# Shaping a minibinder for a DUF5606 protein

The target is a DUF5606 domain-containing protein from Bacteroidales. Its binding site spans several strands and their neighboring loops.

Target sequence: MFERILTISGKPGLYRLLSQGRNMFIVEAVDATKKRMPVYNSDKVVMLDDIAIYTDTEEIPLREVFAKIQEKEGGVLPFDMKAATPEELVEYFESVMPDYDRERVYLTHIKKIYAWYNILVENGVVDFTQEEVAEEAAE

Starting binder, a helical protein of 64 residues: SAEEAIESIRRAKEYFNPEEFIEFLKSYINHLAKELKKTGDEKVLEALLLAIEVYKYYKKLYNQ

Modelled complex:
Amino acid sequence: MFERILTISGKPGLYRLLSQGRNMFIVEAVDATKKRMPVYNSDKVVMLDDIAIYTDTEEIPLREVFAKIQEKEGGVLPFDMKAATPEELVEYFESVMPDYDRERVYLTHIKKIYAWYNILVENGVVDFTQEEVAEEAAE
Amino acid sequence: SAEEAIESIRRAKEYFNPEEFIEFLKSYINHLAKELKKTGDEKVLEALLLAIEVYKYYKKLYNQ
């Protein structure tokens, strides 16, 4: 489920990939409307599962960041981003990602992560675990 | 190209109800028209003409 979630530049919210053709995607909005629409090669699309967050030592997949928030909160974030101060927003992120790279990860990125997390959880996209590798069981 | 247009239209018909499909065809025609204006590509023109014919067919079929 998470592996099919994407964002489209210039359009608010998140979308789920339904079909991928050579020159066109068909997507469904991650919200109550579940509206379907085409997305063309001229649109700028980013798959959330391709996003990683910089830390002091490595890059952490966005999926793992969401998993950390969910483990701590069990649901939506416990604050209103519009009411929180910049300091409060950064402080919360530090509690989840203490080693995040403060020179590369800005408040705008942090706010986007929070907004995306809440959208996903509110709409039932809650499995942030990595896909199991079938051959691993042989140990 | 016309092949790419056929594939896109066929895939869209699988995922959209009749009203959504008509809206898709309008959106796709507009997209191809913009692409043609940008590139002047003859293959884009072929795709555009095909999409217009498909739109005319299904608009008549669903409206009458």

The target's strands present L18, S19, M24, I26, R36, M37, P38 and Y40, and one of its loops adds R22. Below, residues belong to the binder unless marked as the target's. Each design is compared with its parent, the best design so far. All structures and outcomes come from computation, not from experiment.

## 1. S8N and R11L

On helix 1, S8 rests against target M24, while R11 lies along target S19, Q20 and G21, hydrogen-bonding to the serine. Are S8N and R11L predicted to weaken or strengthen the binder's grip?

They strengthen it, and this design becomes the parent. N8 keeps the target M24 contact and hydrogen-bonds to the backbone of target R22. L11 meets target S19 and I26, though Y15 loses a hydrogen bond. The new polar anchor and the nonpolar packing may both help.

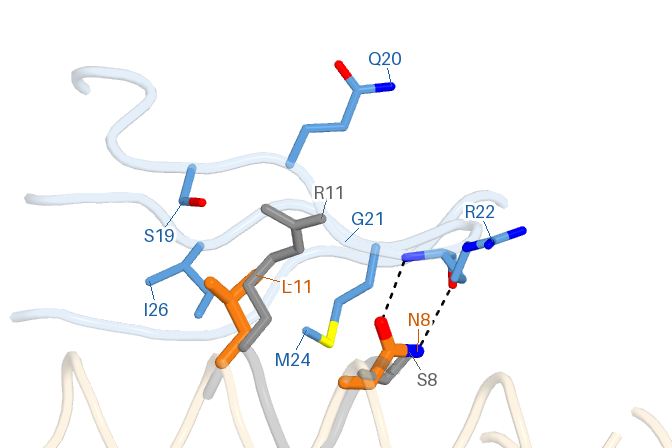
S8N and R11L near target S19, R22, M24 and I26, with old side chains gray, new ones orange and target residues blue. Each close-up shows one of several predicted models, with close polar atoms joined by dashes; the discussion ignores those that don't recur across predictions.

## 2. N8L and E35R

N8 bonds to the backbone of target R22, and E35 on helix 2 grazes target N41 and S42. Would N8L with E35R make predicted binding worse or better?

Far worse. The binder can no longer be placed reliably. Leucine's side chain cannot hydrogen-bond, which is a plausible cause, although E35R may contribute.

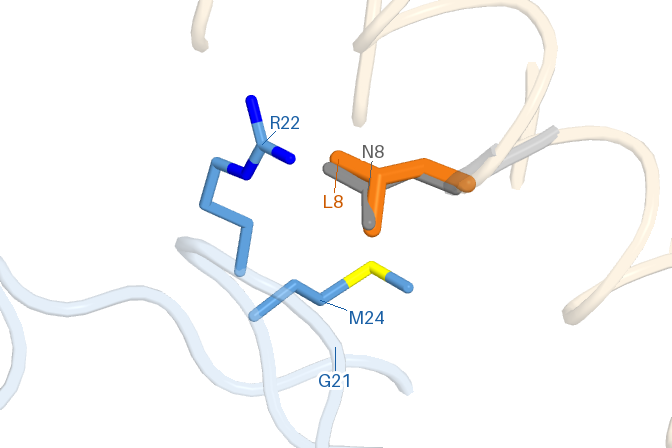
N8L beside target G21, R22 and M24.

## 3. F24V

F24 on helix 2 sits against target M24 and P38. Is F24V expected to increase affinity?

No, a large decrease is expected. Valine reaches only target P38, and Y28 now touches target M24. The small, branched side chain probably cannot span this nonpolar patch as the ring does.

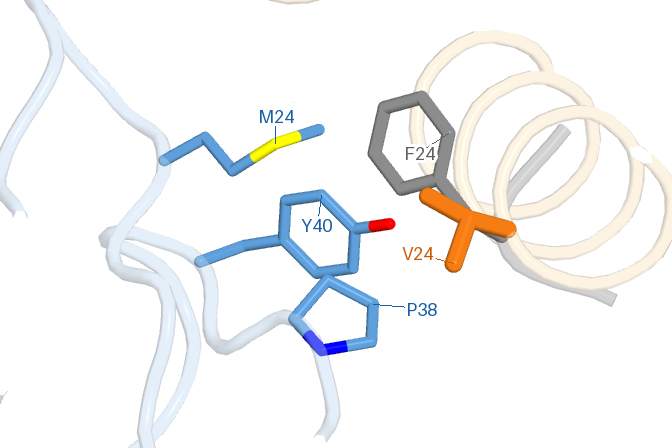
F24V beside target M24, P38 and Y40.

## 4. Y15N and F24L

Y15 on helix 1 covers target L18, S19 and I26, and its backbone bonds to target R36. F24 bridges target M24 and P38. Does the Y15N, F24L variant weaken or strengthen the modelled association?

It weakens it greatly, leaving no dependable binding arrangement. Losing both aromatic rings likely removes too much packing surface.

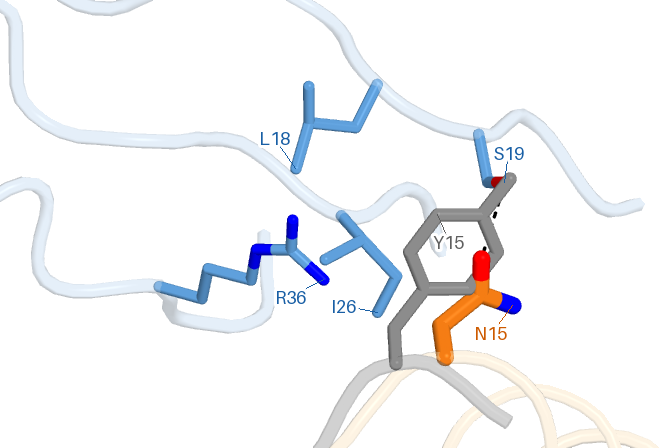
Y15N among target L18, S19, I26 and R36.

## 5. Y28W and H31I

Y28 and H31 on helix 2 both touch target Y40, which also hydrogen-bonds to the Y28 backbone. True or false: Y28W with H31I gives a weaker predicted binder?

True, it becomes weaker. Both replacements still touch target Y40, but the backbone bond disappears, as does the bond from N8 to target R22. These losses seem to outweigh new contacts by L11, F16 and E20.

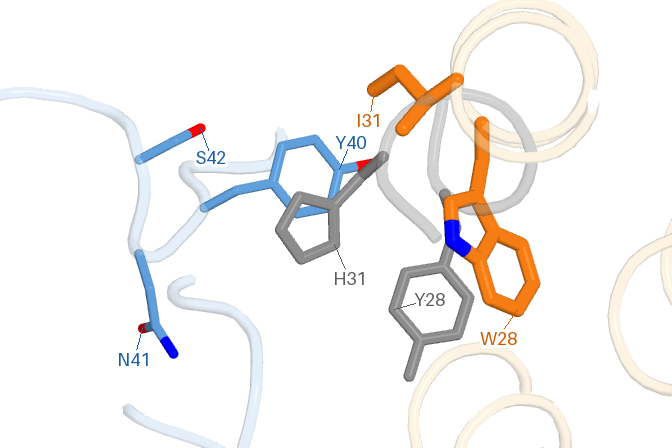
Y28W and H31I near target Y40, N41 and S42.

## 6. E4D and K56I

E4 on helix 1 leans on target R22, while K56 on helix 3 has no lasting target contact. Briefly, what do E4D and K56I do to predicted binding?

They improve it, and both are carried forward. The shorter D4 still touches target R22, while E7 loses its salt bridge to that arginine. The contacts do not explain the gain.

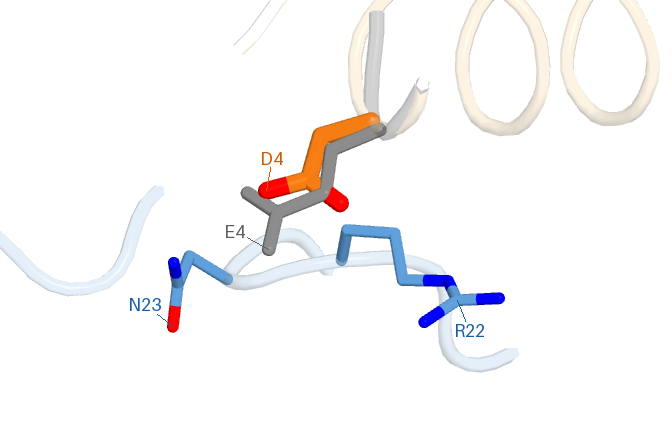
E4D beside target R22 and N23.

## 7. S27W

S27 on helix 2 hydrogen-bonds to target Y40. Does S27W loosen or tighten the computed grip?

It loosens it severely, and no credible complex emerges. Tryptophan removes the serine hydroxyl and probably crowds the target's tyrosine.

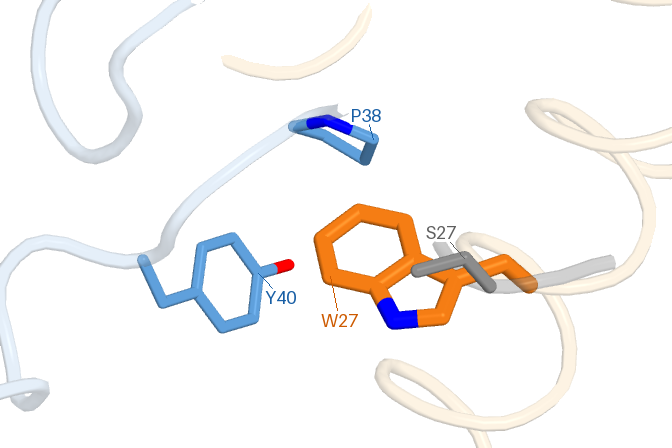
S27W beside target P38 and Y40.

## 8. F24K and S27G

F24 contacts target M24 and P38, and S27 bonds to target Y40. Would F24K with S27G make modelled binding worse or better?

Much worse, with the binder's position left uncertain. Lysine brings charge to a nonpolar patch, while glycine loses the hydroxyl and tends to destabilize helices. Either could be responsible.

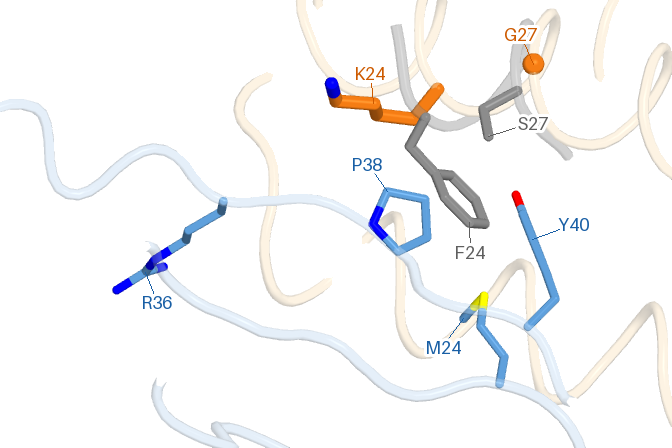
F24K and S27G near target M24, R36, P38 and Y40.

## 9. F24V

The parent now carries D4 and I56, with F24 still against target M24 and P38. Is F24V expected to raise affinity in this setting?

No, a steep fall is expected again. Valine loses target M24 as before, and Y28's new contact there apparently cannot compensate. E7 and N8 also stop packing against target R22.

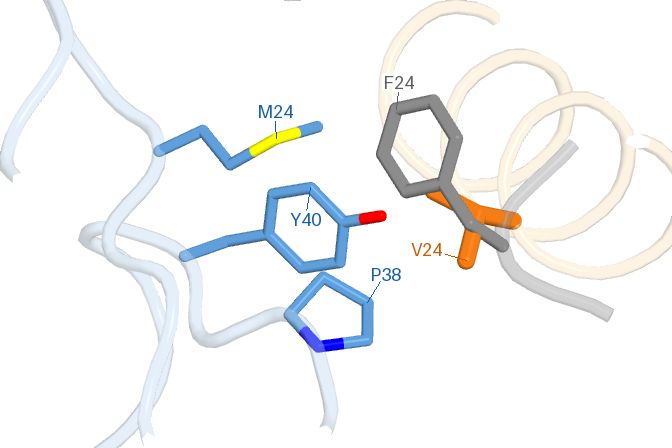
F24V with target M24, P38 and Y40.

## 10. D4Y and N8K

D4 and N8 both touch target R22, with N8 bonding to its backbone. Does the D4Y, N8K variant weaken or strengthen the predicted association?

It weakens it sharply, and no trustworthy placement is found. Removing an acid and adding a positive charge beside an arginine is probably unfavorable, as is giving up the asparagine's amide.

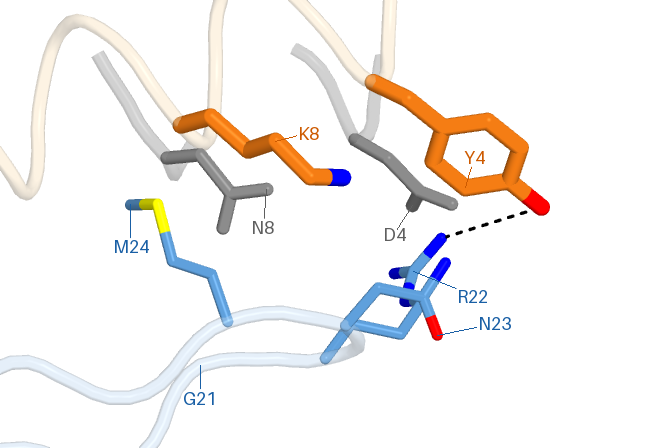
D4Y and N8K near target G21, R22, N23 and M24.

## 11. Y15L and S27Y

Y15 lies over target L18, S19 and I26, and S27 bonds to target Y40. True or false: Y15L with S27Y weakens predicted binding?

True, and by a wide margin. L15 keeps only target I26 and its backbone bond to target R36, and L11 loses its packing. Y27 merely brushes target P38 and Y40, and neither it nor Y28 bonds to that tyrosine. A bulky residue at 27 may hold the helix away.

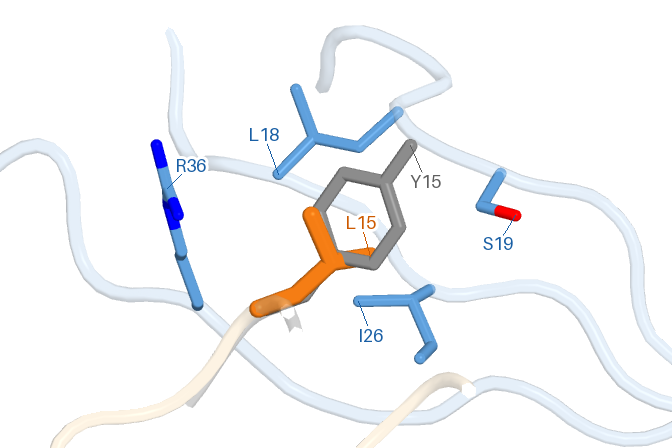
Y15L among target L18, S19, I26 and R36.

## 12. F24W

F24 presses against target M24 and P38. In short, what does F24W do to computed binding?

It impairs it badly. Tryptophan keeps both contacts and adds a hydrogen bond to target Y40, but S27 and Y28 lose theirs. The larger ring seems to disturb its neighbors, suggesting that this position needs phenylalanine's particular size and shape.

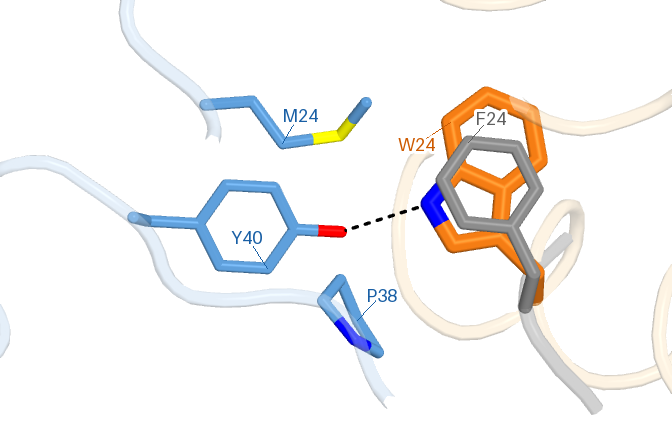
F24W beside target M24, P38 and Y40.

## 13. F16M

F16, in the loop after helix 1, touches target I26, R36 and M37. Is F16M predicted to weaken or strengthen the grip?

It strengthens it, giving a new parent. Methionine keeps the same partners, and E20 now rests on target R36 and hydrogen-bonds to its backbone. The flexible chain may let this region settle more snugly.

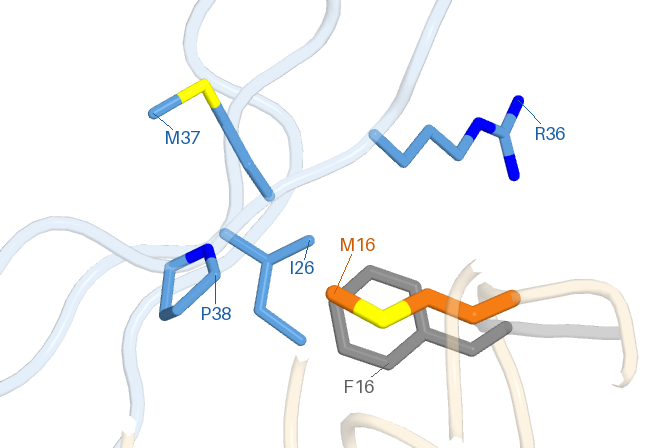
F16M among target I26, R36, M37 and P38.

## 14. Y15L and E53M

Y15 covers target L18, S19 and I26, while E53 on helix 3 makes no consistent contact. Would Y15L with E53M make predicted binding worse or better?

Neither: it is about the same, and the parent stays. L15 gives up target L18 and S19 but keeps target I26 and the backbone bond to target R36. This points to S27Y as the main problem in design 11, though the other differences prevent certainty.

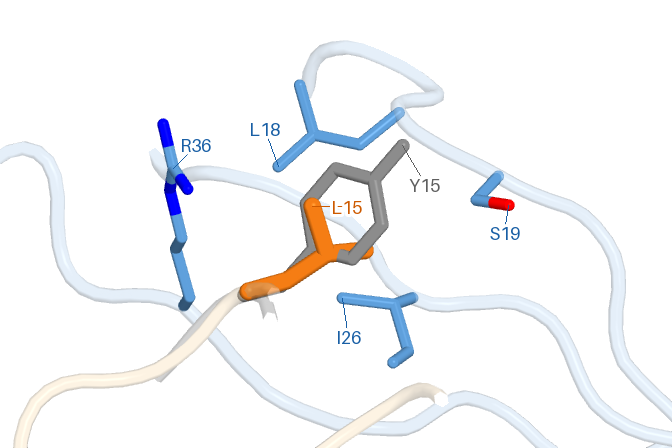
Y15L with target L18, S19, I26 and R36.

## 15. D4E and E20Y

In this parent, D4 forms a salt bridge with target R22, and E20 on helix 2 bonds to the backbone of target R36. Are D4E and E20Y expected to increase affinity?

No, a decrease is expected. E4 preserves the salt bridge and E7 regains its own, but Y20 leaves target R36 for target K35. The lost hold on the target's backbone is the likelier cause.

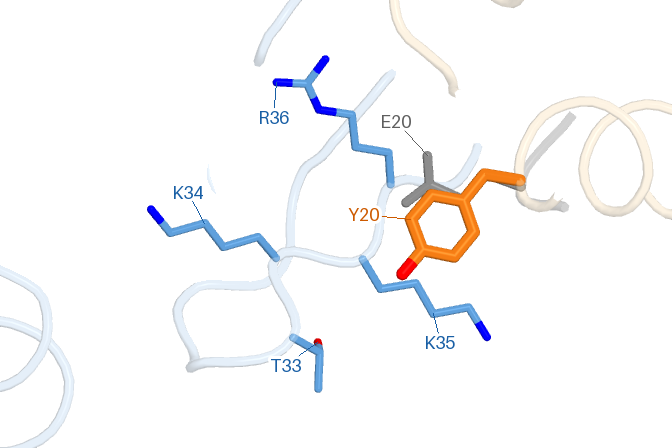
E20Y near target T33, K34, K35 and R36.

## 16. L11Y

L11 nestles against target S19 and I26. Does the L11Y variant weaken or strengthen the modelled association?

It weakens it greatly. Tyrosine lies against target Q20 and G21, much as the original arginine does, and neither it nor Y15 touches target I26. A compact aliphatic side chain seems to suit this spot better.

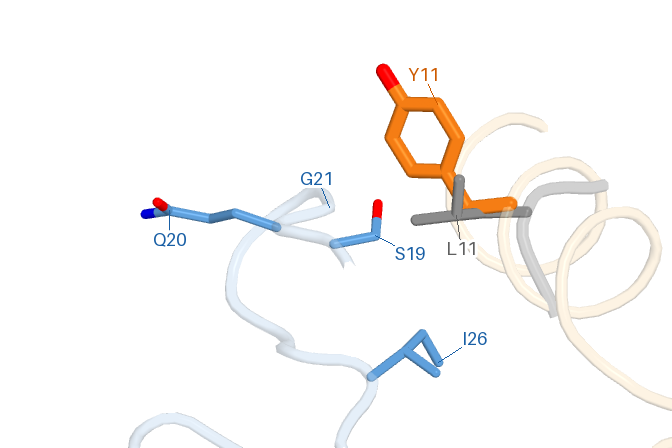
L11Y near target S19, Q20, G21 and I26.

## What this target wants

Design 13 is the best overall. It carries E4D, S8N, R11L, F16M and K56I, and is predicted to bind far better than the start.

Final sequence: SAEDAIENIRLAKEYMNPEEFIEFLKSYINHLAKELKKTGDEKVLEALLLAIEVYIYYKKLYNQ

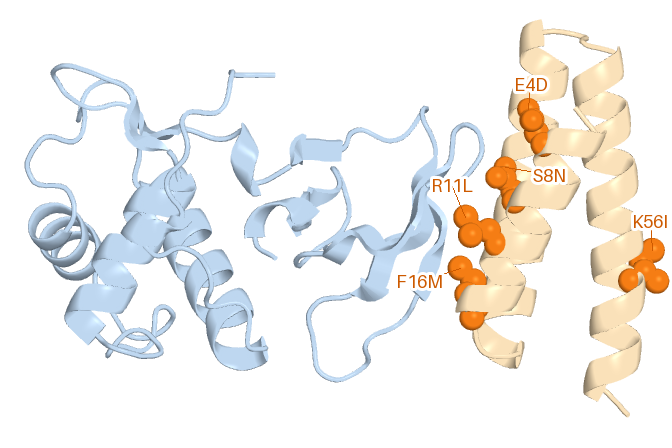
The final complex, with the target pale blue, the binder pale orange and the side chains that differ from the start as orange spheres.

The predictions favor closely fitted nonpolar side chains over the target's strands: phenylalanine at 24 across target M24 and P38, with leucine at 11 and methionine at 16 around target I26. Position 15 takes tyrosine and appears to tolerate leucine.

Around this core, they favor polar anchors: an acid at 4 and asparagine at 8 for target R22, glutamate at 20 for the backbone of target R36, and serine at 27, alongside Y28 and H31, for target Y40. Several of these preferences rest on paired substitutions and are less certain.

They disfavor shrinking or enlarging F24, placing large rings at 11 or 27, and giving up the hydrogen bonds to the target's R22 backbone or Y40.